The starting design is a helical minibinder of 74 residues that lays its first two helices against a flavoprotein from an Acidimicrobiaceae bacterium. All structures and binding effects described here come from computation, and none from measurement.

Target sequence: MVSFGSTDGNVLYLGVCAVPGAERIVDRVKAEQAAGWDVCLLATKRALHWFDPDEASAVTGHELQTRMRIYGEPLFEPLGDKMVIAPAGFNTINKIALGLADDMVSGLACEAIARGVSLTIEPQMSDGFANHPIFAESISRLSNAGVLFIWHDEAIRPDL

Starting binder sequence: GITERVLDAMIMYLRSYIPPDGKVKRSDREALVAAGRKVFYDNSAAFGDKFSPEELDELISRAVEYIFERYERR

Modelled complex:
Amino acid sequence: MVSFGSTDGNVLYLGVCAVPGAERIVDRVKAEQAAGWDVCLLATKRALHWFDPDEASAVTGHELQTRMRIYGEPLFEPLGDKMVIAPAGFNTINKIALGLADDMVSGLACEAIARGVSLTIEPQMSDGFANHPIFAESISRLSNAGVLFIWHDEAIRPDL
Amino acid sequence: GITERVLDAMIMYLRSYIPPDGKVKRSDREALVAAGRKVFYDNSAAFGDKFSPEELDELISRAVEYIFERYERR
């Protein structure tokens, strides 16, 4: 899997999970574009029910990516220089922390970590999930691997 | 490098303080500085001992000035 190139470009891989905030992903794409990023949107399959995929593709100017490449398919273009997952759910964060690369978002996040590409995660989940002891361990593992977290005011941060 | 990653994360979070009209005032500076510190402390395991207090203040200042340069109300 080769999805990341140089770290000195302006291509942002933006991942979106099926949690609150996903319905505003097109607004987030526009904000990142206004900041100078060429945005490629990556979605979990469940996230596709939260926003209009055709609108998202039209706004980014790139094909929305929802599944991993099959052997023999062309590399994704353009290659990503940085990755952000916003919003990121409990399942996806734990999968990345365990090295489970079995969907579009977790797969590219695992590759970003392995290649030393910048990864920032913006968590969103219920109290029950945020207080689960495995989640605190996942945050610690990812932080120690150099992953950055942005906890927005409404996000529940685990008690460490 | 790590410096650029910290700066990028600060800027991403600071943009969440931009009001709907896309403008900020110089009076917002204290809140923006506090928000920049929050990003740093929330990620202290990743890079907490790599920056002196002076270096951190400089990074926060750079992030806040980036916000004013692009979003300041005239």

On the binder's first helix, R5 rests against target S118, D8 forms a salt bridge with target K82, and R15 forms one with target E32. M12 lies on target K82, V84 and I150, and Y13 on target I150 and H152.

The second helix meets the target strand running from L148 to I150 and the loop beyond it. Binder N43 and K38 hydrogen bond to the backbone of target F149 and W151, respectively, while D42 pairs with target R157. Binder A46 touches target S143, and F47 covers target L148.

Each mutant is made from, and compared with, the best design so far, called the parent sequence. Replacements always refer to the binder.

With the starting design as the baseline, A46R sharply lowers predicted affinity for the target. The alanine sits against target S143, whereas the arginine mutant cannot be placed reliably on the target. The likely cause is a long, charged side chain at a close approach that suits a methyl group.

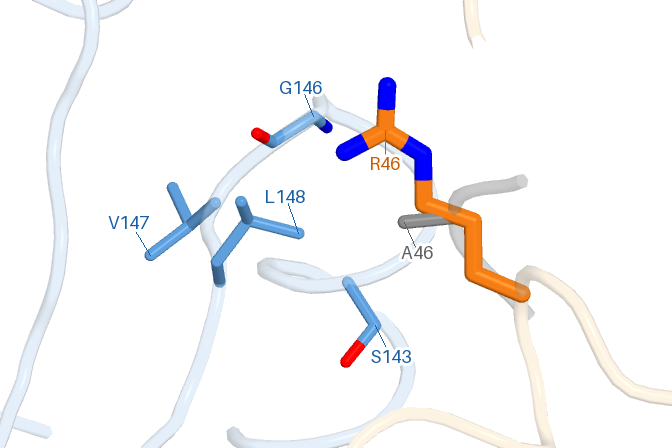
A46R beside target S143, G146 and L148, with the old side chain in gray, the new one in orange and target residues in blue. In every panel, a dashed line is a polar contact in that particular model; a bond that most other predictions lack is treated as absent in the text.

When R5E and A45K are modeled together, the complex is greatly destabilized. R5E reverses the charge next to target S118, and A45K puts a positive charge where alanine only grazes target S143 and N144. No dependable binding arrangement emerges, and either replacement could be responsible.

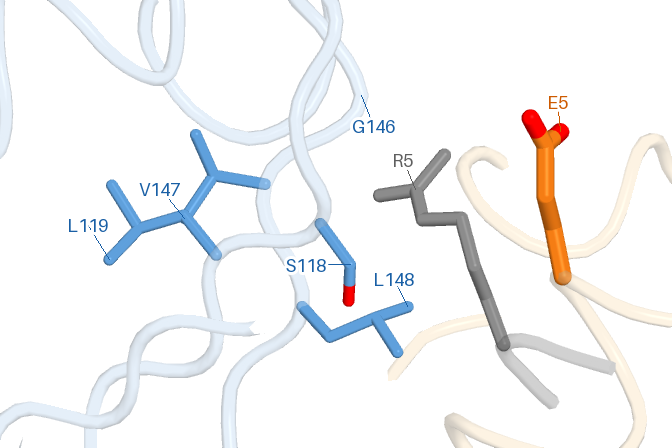
R5E near target S118, G146 and L148.

Once M12Y, D42Y and N43F are introduced, the predicted interaction weakens drastically. Aromatic rings replace the flexible methionine over target V84, the aspartate paired with target R157, and the asparagine bonded to target F149. The mutant finds no clear seat, perhaps because the added bulk comes at the expense of specific polar bonds.

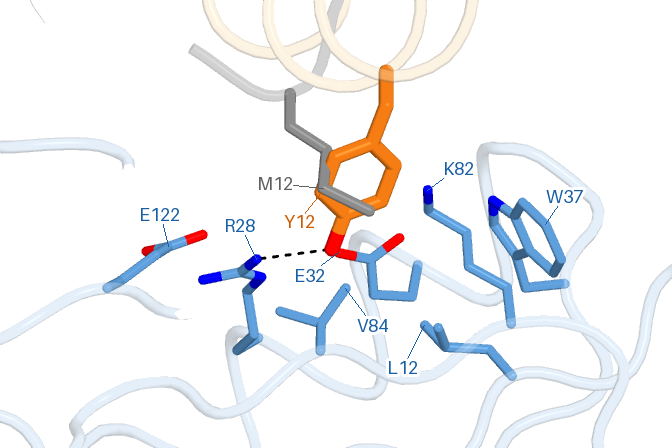
M12Y among target E32, W37, K82 and V84.

The computed verdict on A9T, D42I and A46R is a large loss of binding. Threonine enlarges a residue that skims target L148 and I150, and isoleucine cannot maintain the salt bridge to target R157. The complex is left undefined, but A46R does that alone, so little is learned about the other two.

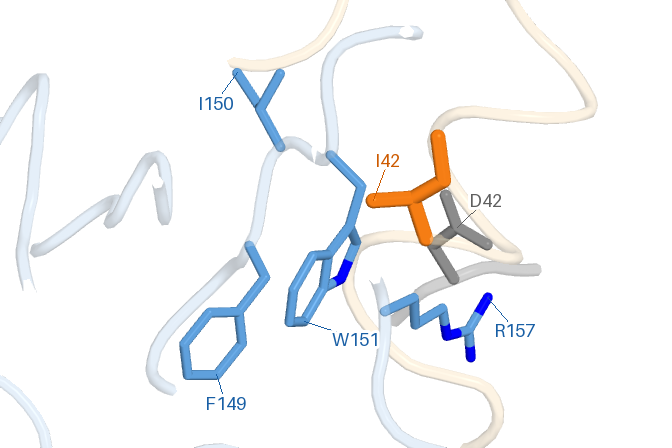
D42I near target W151 and R157, with the mutant overlaid on the parent's pose.

Relative to the parent sequence, E72G raises predicted affinity. This position lies in a loop near the binder's C terminus, and neither residue keeps in contact with the target. Nearby, binder R70 gains a hydrogen bond to the backbone of target A34. Glycine's flexibility may help the end of the chain settle, although any such effect is indirect.

E72G joins the parent sequence. In the updated complex, binder R5 hydrogen bonds to the backbone of target G146, A46 rests on that same glycine, and K38 pairs with target E154.

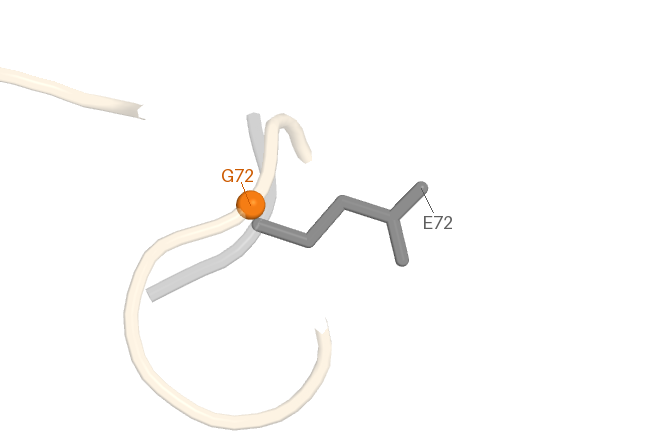
E72G, with no target residue close enough to be drawn.

Modeling A9L, S16E and A46M together gives a much less stable complex, with no trustworthy placement of the binder. Both alanines, one beside target L148 and I150 and the other against target G146, become considerably larger, while S16E adds a charge near target H152. Crowding is plausible and would agree with A46R, but the three effects cannot be separated.

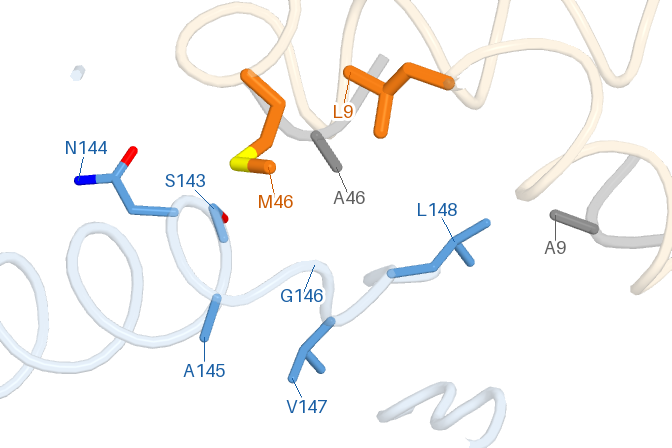
A46M and A9L with target S143, G146 and L148.

With A9S in place, the predicted interaction weakens. Serine presses on target L148, which alanine only brushes, and the binder shifts. Binder M12 leaves target I150 for W37 and K82, and binder K38 loses its salt bridge to target E154. A hydroxyl is probably a poor match for this nonpolar patch, and even so small an addition appears able to move the binder.

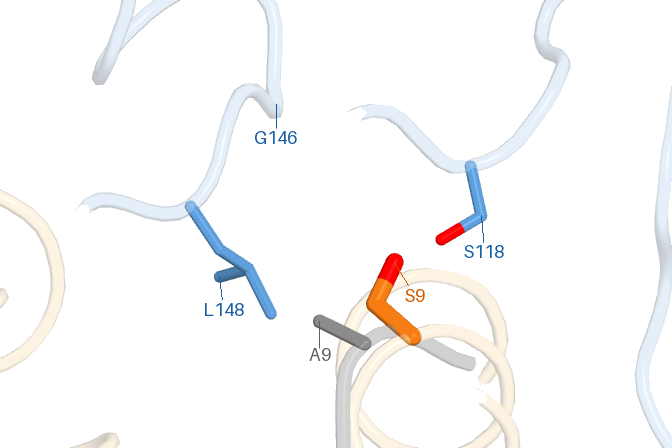
A9S near target S118, G146 and L148, with the parent overlaid on the mutant's pose.

For M12H with R70F, the binding prediction is a heavy loss. Histidine retains methionine's contact with target V84 but not with I150, and phenylalanine gives up the hydrogen bond to target A34. A short, rigid ring may fit position 12 less well than a flexible chain, as it may in the earlier tyrosine mutant, though neither is tested alone.

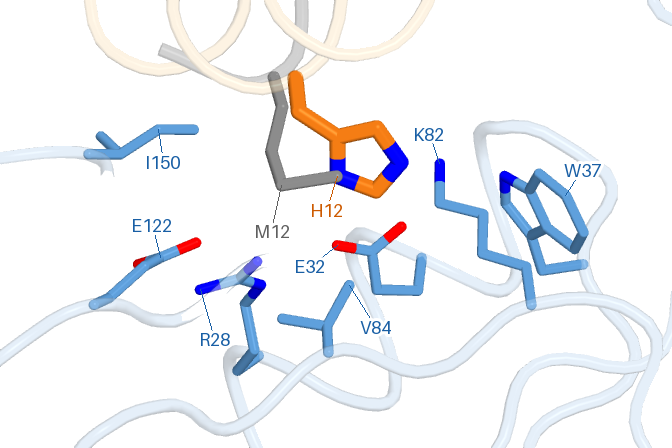
M12H among target E32, K82, V84 and I150.

Measured against the parent sequence in the model, D42L greatly reduces predicted affinity. The aspartate lies against target W151 and pairs with target R157, at the price of sitting near the like charge of target E154. Leucine is similar in shape but uncharged, and the mutant has no well-defined complex. The salt bridge thus seems to outweigh the repulsion, consistent with the mutants carrying tyrosine or isoleucine here.

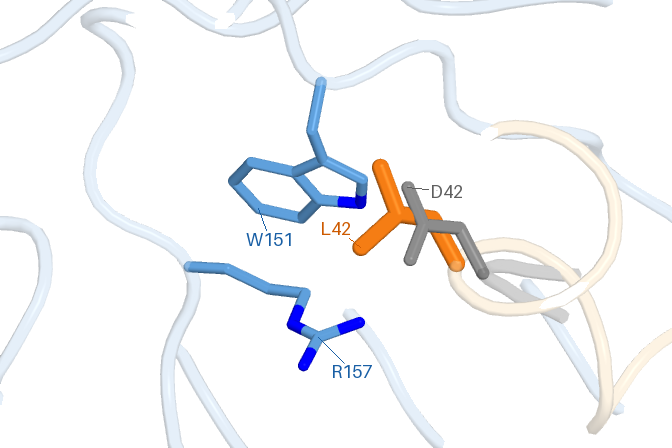
D42L beside target W151 and R157.

When K38P and F47K are modeled, the complex is severely destabilized and the binder's position becomes uncertain. Proline removes the lysine's bonds to target W151 and E154 and may distort the second helix. F47K, meanwhile, sets a charge against the nonpolar side chain of target L148. Either could account for the result.

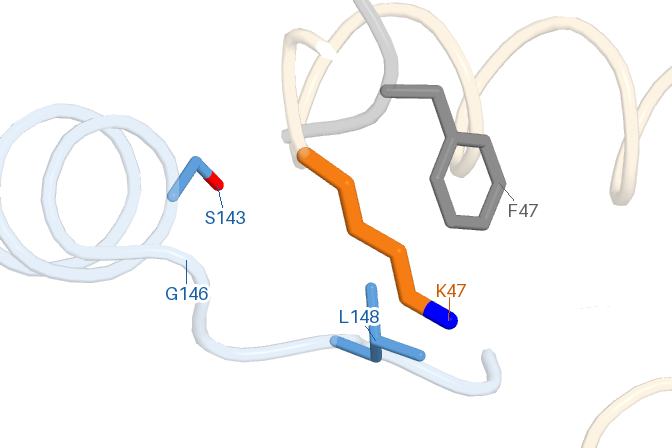
F47K near target S143, G146 and L148, with the mutant overlaid on the parent's pose.

Once R5F, N43V and F47I are combined, the computed interaction becomes far weaker. The new side chains at positions 5 and 43 cannot hydrogen bond to the backbone of target G146 and F149, and isoleucine offers target L148 less surface than phenylalanine does. No convincing complex forms, which suggests that extra hydrophobic character is no substitute for those bonds.

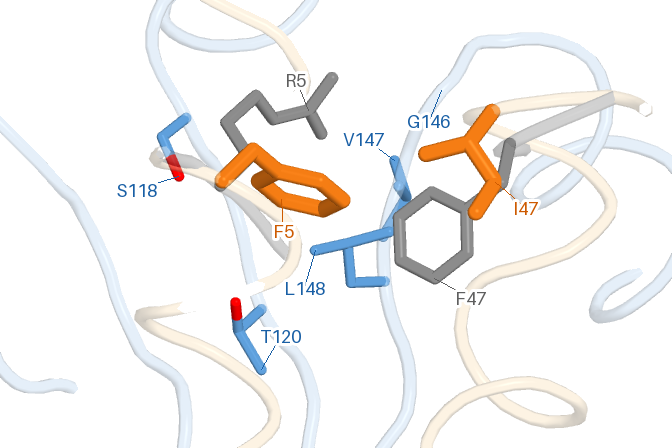
R5F and F47I near target S118, G146 and L148, with the mutant overlaid on the parent's pose.

The binding prediction for S61E is essentially no change. The position is on the third helix, and neither serine nor glutamate engages the target, so the extra charge presumably faces solvent. The parent sequence keeps its serine.

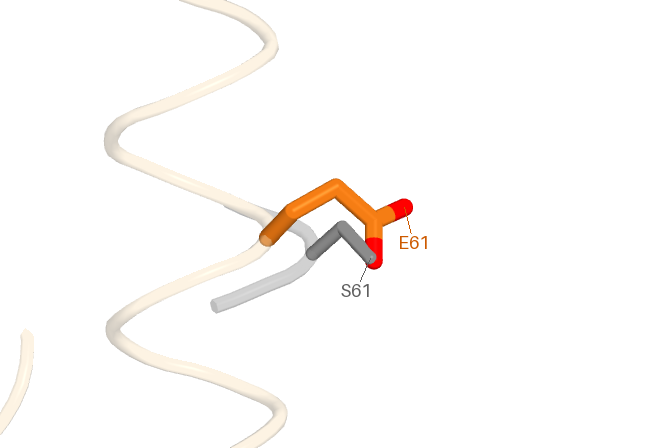
S61E, with no target residue near enough to appear.

Taking the parent sequence as the baseline, R5K lowers predicted affinity. Arginine hydrogen bonds to the backbone of target G146, whereas lysine makes only glancing contact with target G116, S118 and L148. Because the charge is conserved, arginine's advantage probably lies in its reach and its broad, hydrogen-bonding guanidinium group.

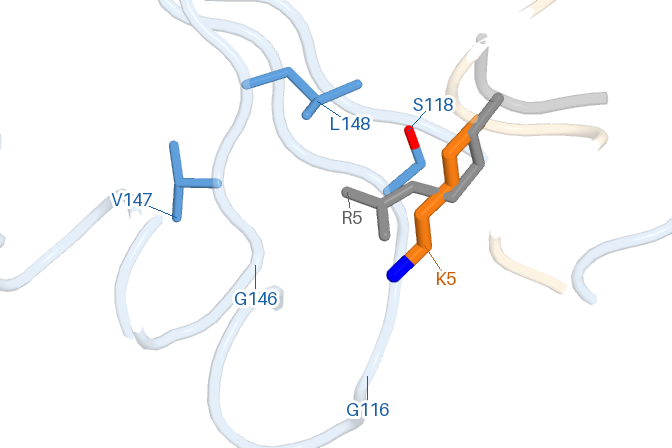
R5K among target G116, S118, G146 and L148.

In the model combining R5K, R15Q and N43S, the complex is strongly destabilized and has no reliable geometry. Glutamine cannot preserve the salt bridge to target E32, and serine is probably too short to reproduce asparagine's bond to target F149. The loss exceeds that of R5K alone, implicating at least one of these two replacements.

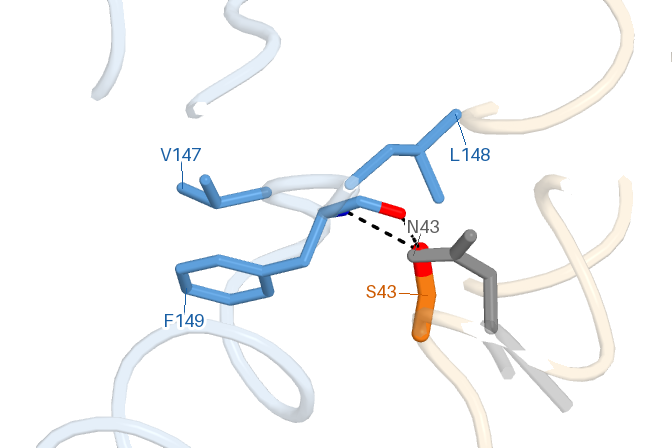
N43S beside target V147, L148 and F149.

Once R5Q, D8E and A9S are made, the predicted interaction weakens greatly, leaving the binder without a definite position. Glutamine removes the arginine that bonds to target G146, and glutamate lengthens the acid paired with target K82. A9S is already unfavorable alone, so the cost of each companion is unknown.

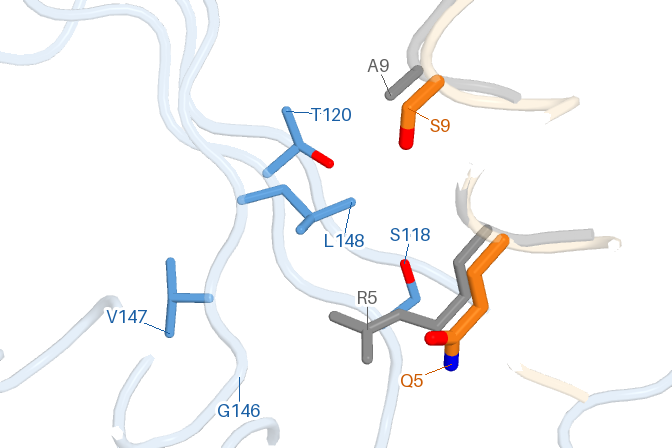
R5Q and A9S near target S118, G146 and L148, with the mutant overlaid on the parent's pose.

For S16N, K38E and A46I, the computed result is a steep loss of binding. S16N alters a marginal contact with target H152, K38E turns attraction to target E154 into likely repulsion, and A46I puts a branched side chain against target G146. No credible complex remains. The result fits a need for a small residue at position 46 without isolating it.

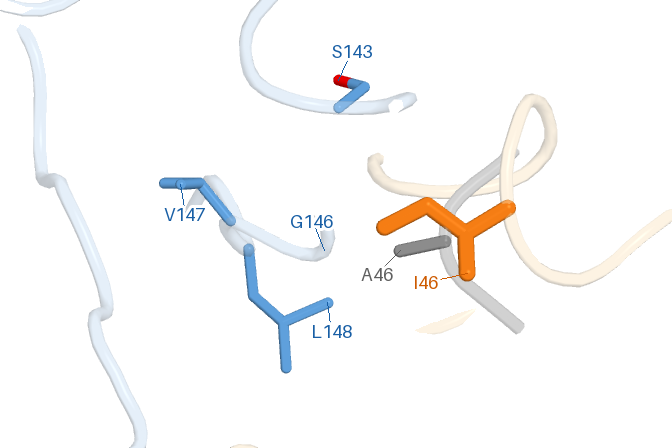
A46I against target S143, G146 and L148.

Compared with the parent sequence, M12R, F47V and R70L together raise predicted affinity. Arginine keeps methionine's contact with target V84 and adds a salt bridge to target E32, despite approaching the like charge of target R28. Valine no longer reaches target L148, and leucine drops the hydrogen bond to target A34. Elsewhere, binder D8, A9 and D42 settle against target K82, I150 and R157, respectively, while K38 and D42 part from target E154.

Arginine's long, flexible stem and charged tip seem suited to a nonpolar patch with an acid at its edge, although no replacement here can be credited alone. The contacts of F47 and R70 are evidently dispensable in this setting, which casts suspicion on the histidine in the earlier M12H and R70F mutant. All three replacements enter the parent sequence.

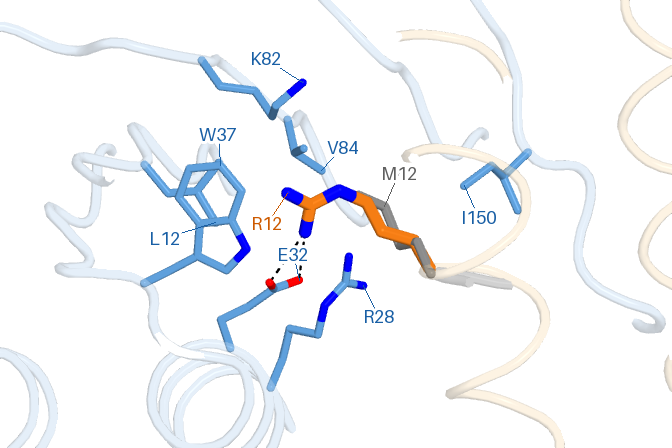
M12R among target R28, E32, K82 and V84.

When Y17K and A45I are modeled, the complex is stabilized. Tyrosine has no lasting target contact, but lysine forms a salt bridge with target D153. Isoleucine nestles against target S140, S143, N144 and L160, where alanine only skirts S143 and N144. Binder R12 also comes to lie against target K82, despite their shared charge.

Both replacements appear to exploit unused surface, and both are carried forward, with their separate shares unknown. Position 45 seems to have room that its neighbor 46 lacks, and the earlier mutant containing A45K may have suffered from that charge or from R5E.

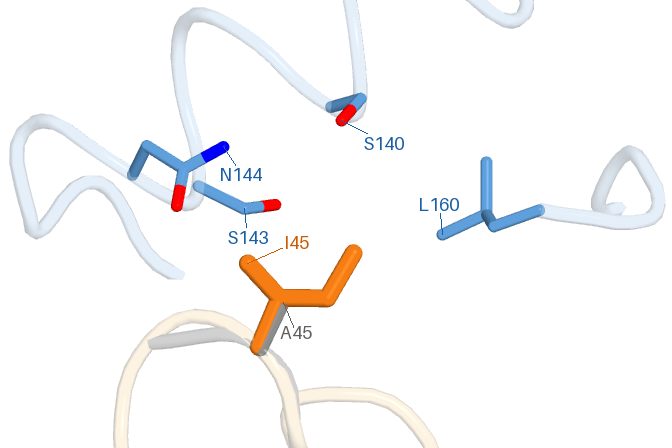
A45I against target S140, S143, N144 and L160.

Once N43H is introduced, the predicted interaction weakens dramatically. Asparagine fits against target L148 and F149 and hydrogen bonds to the latter's backbone, whereas histidine only brushes target W151 and R157. Binder K38 and D42 both lose their hold on target W151, and new bonds from binder S44 to target W151 and R157 do not compensate. The small amide appears to fix the second helix in register, a role that phenylalanine, valine and serine also seem unable to fill.

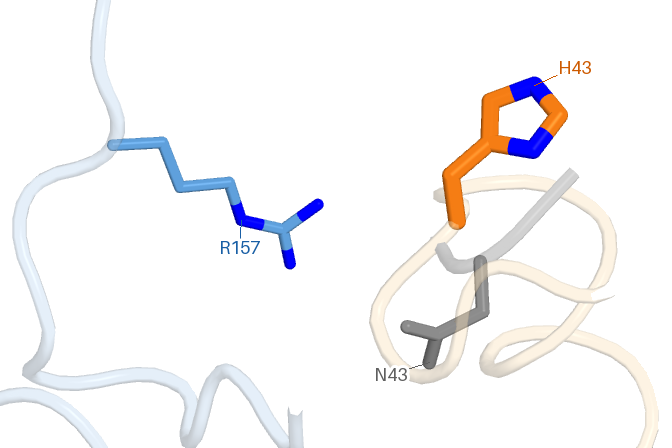
N43H near target R157, with the parent overlaid on the mutant's pose.

The best design overall carries M12R, Y17K, A45I, F47V, R70L and E72G. It is predicted to bind far better than the starting design, and its interface is modeled with confidence.

Final binder sequence: GITERVLDAMIRYLRSKIPPDGKVKRSDREALVAAGRKVFYDNSIAVGDKFSPEELDELISRAVEYIFELYGRR

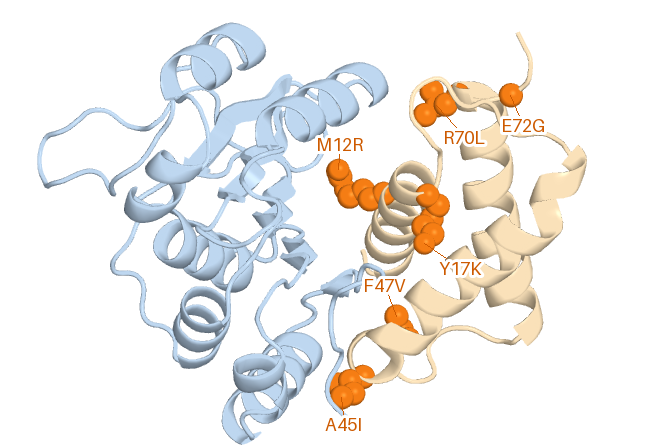
The whole final complex, with the target in pale blue, the binder in pale orange and side chains that differ from the start as orange spheres.

The predictions favor a binder that meets this target's exposed backbone and charges with precisely matched polar groups. On the second helix, that means asparagine at 43 for the backbone of target F149, aspartate at 42 for target R157 and, on less direct evidence, lysine at 38 for the backbone of target W151. On the first helix, arginine is preferred at 5, where in the final complex it bonds to the backbone of target G116. Binder D8 and R15 keep their pairings with target K82 and E32, and Y13 covers target I150 and H152.

The favored additions, each seen only in combination, are arginine at 12 spanning target V84 and E32, lysine at 17 for target D153, and a branched hydrophobic residue at 45 reaching target L160. Away from the interface, glycine is favored at 72. Positions 9 and 46 are best left as alanine, while 47 need not be aromatic. The predictions argue against bulk at 46, a hydroxyl at 9 and probably rings at 12, and against trading the polar anchors at 5, 42 and 43 for hydrophobic residues or near look-alikes.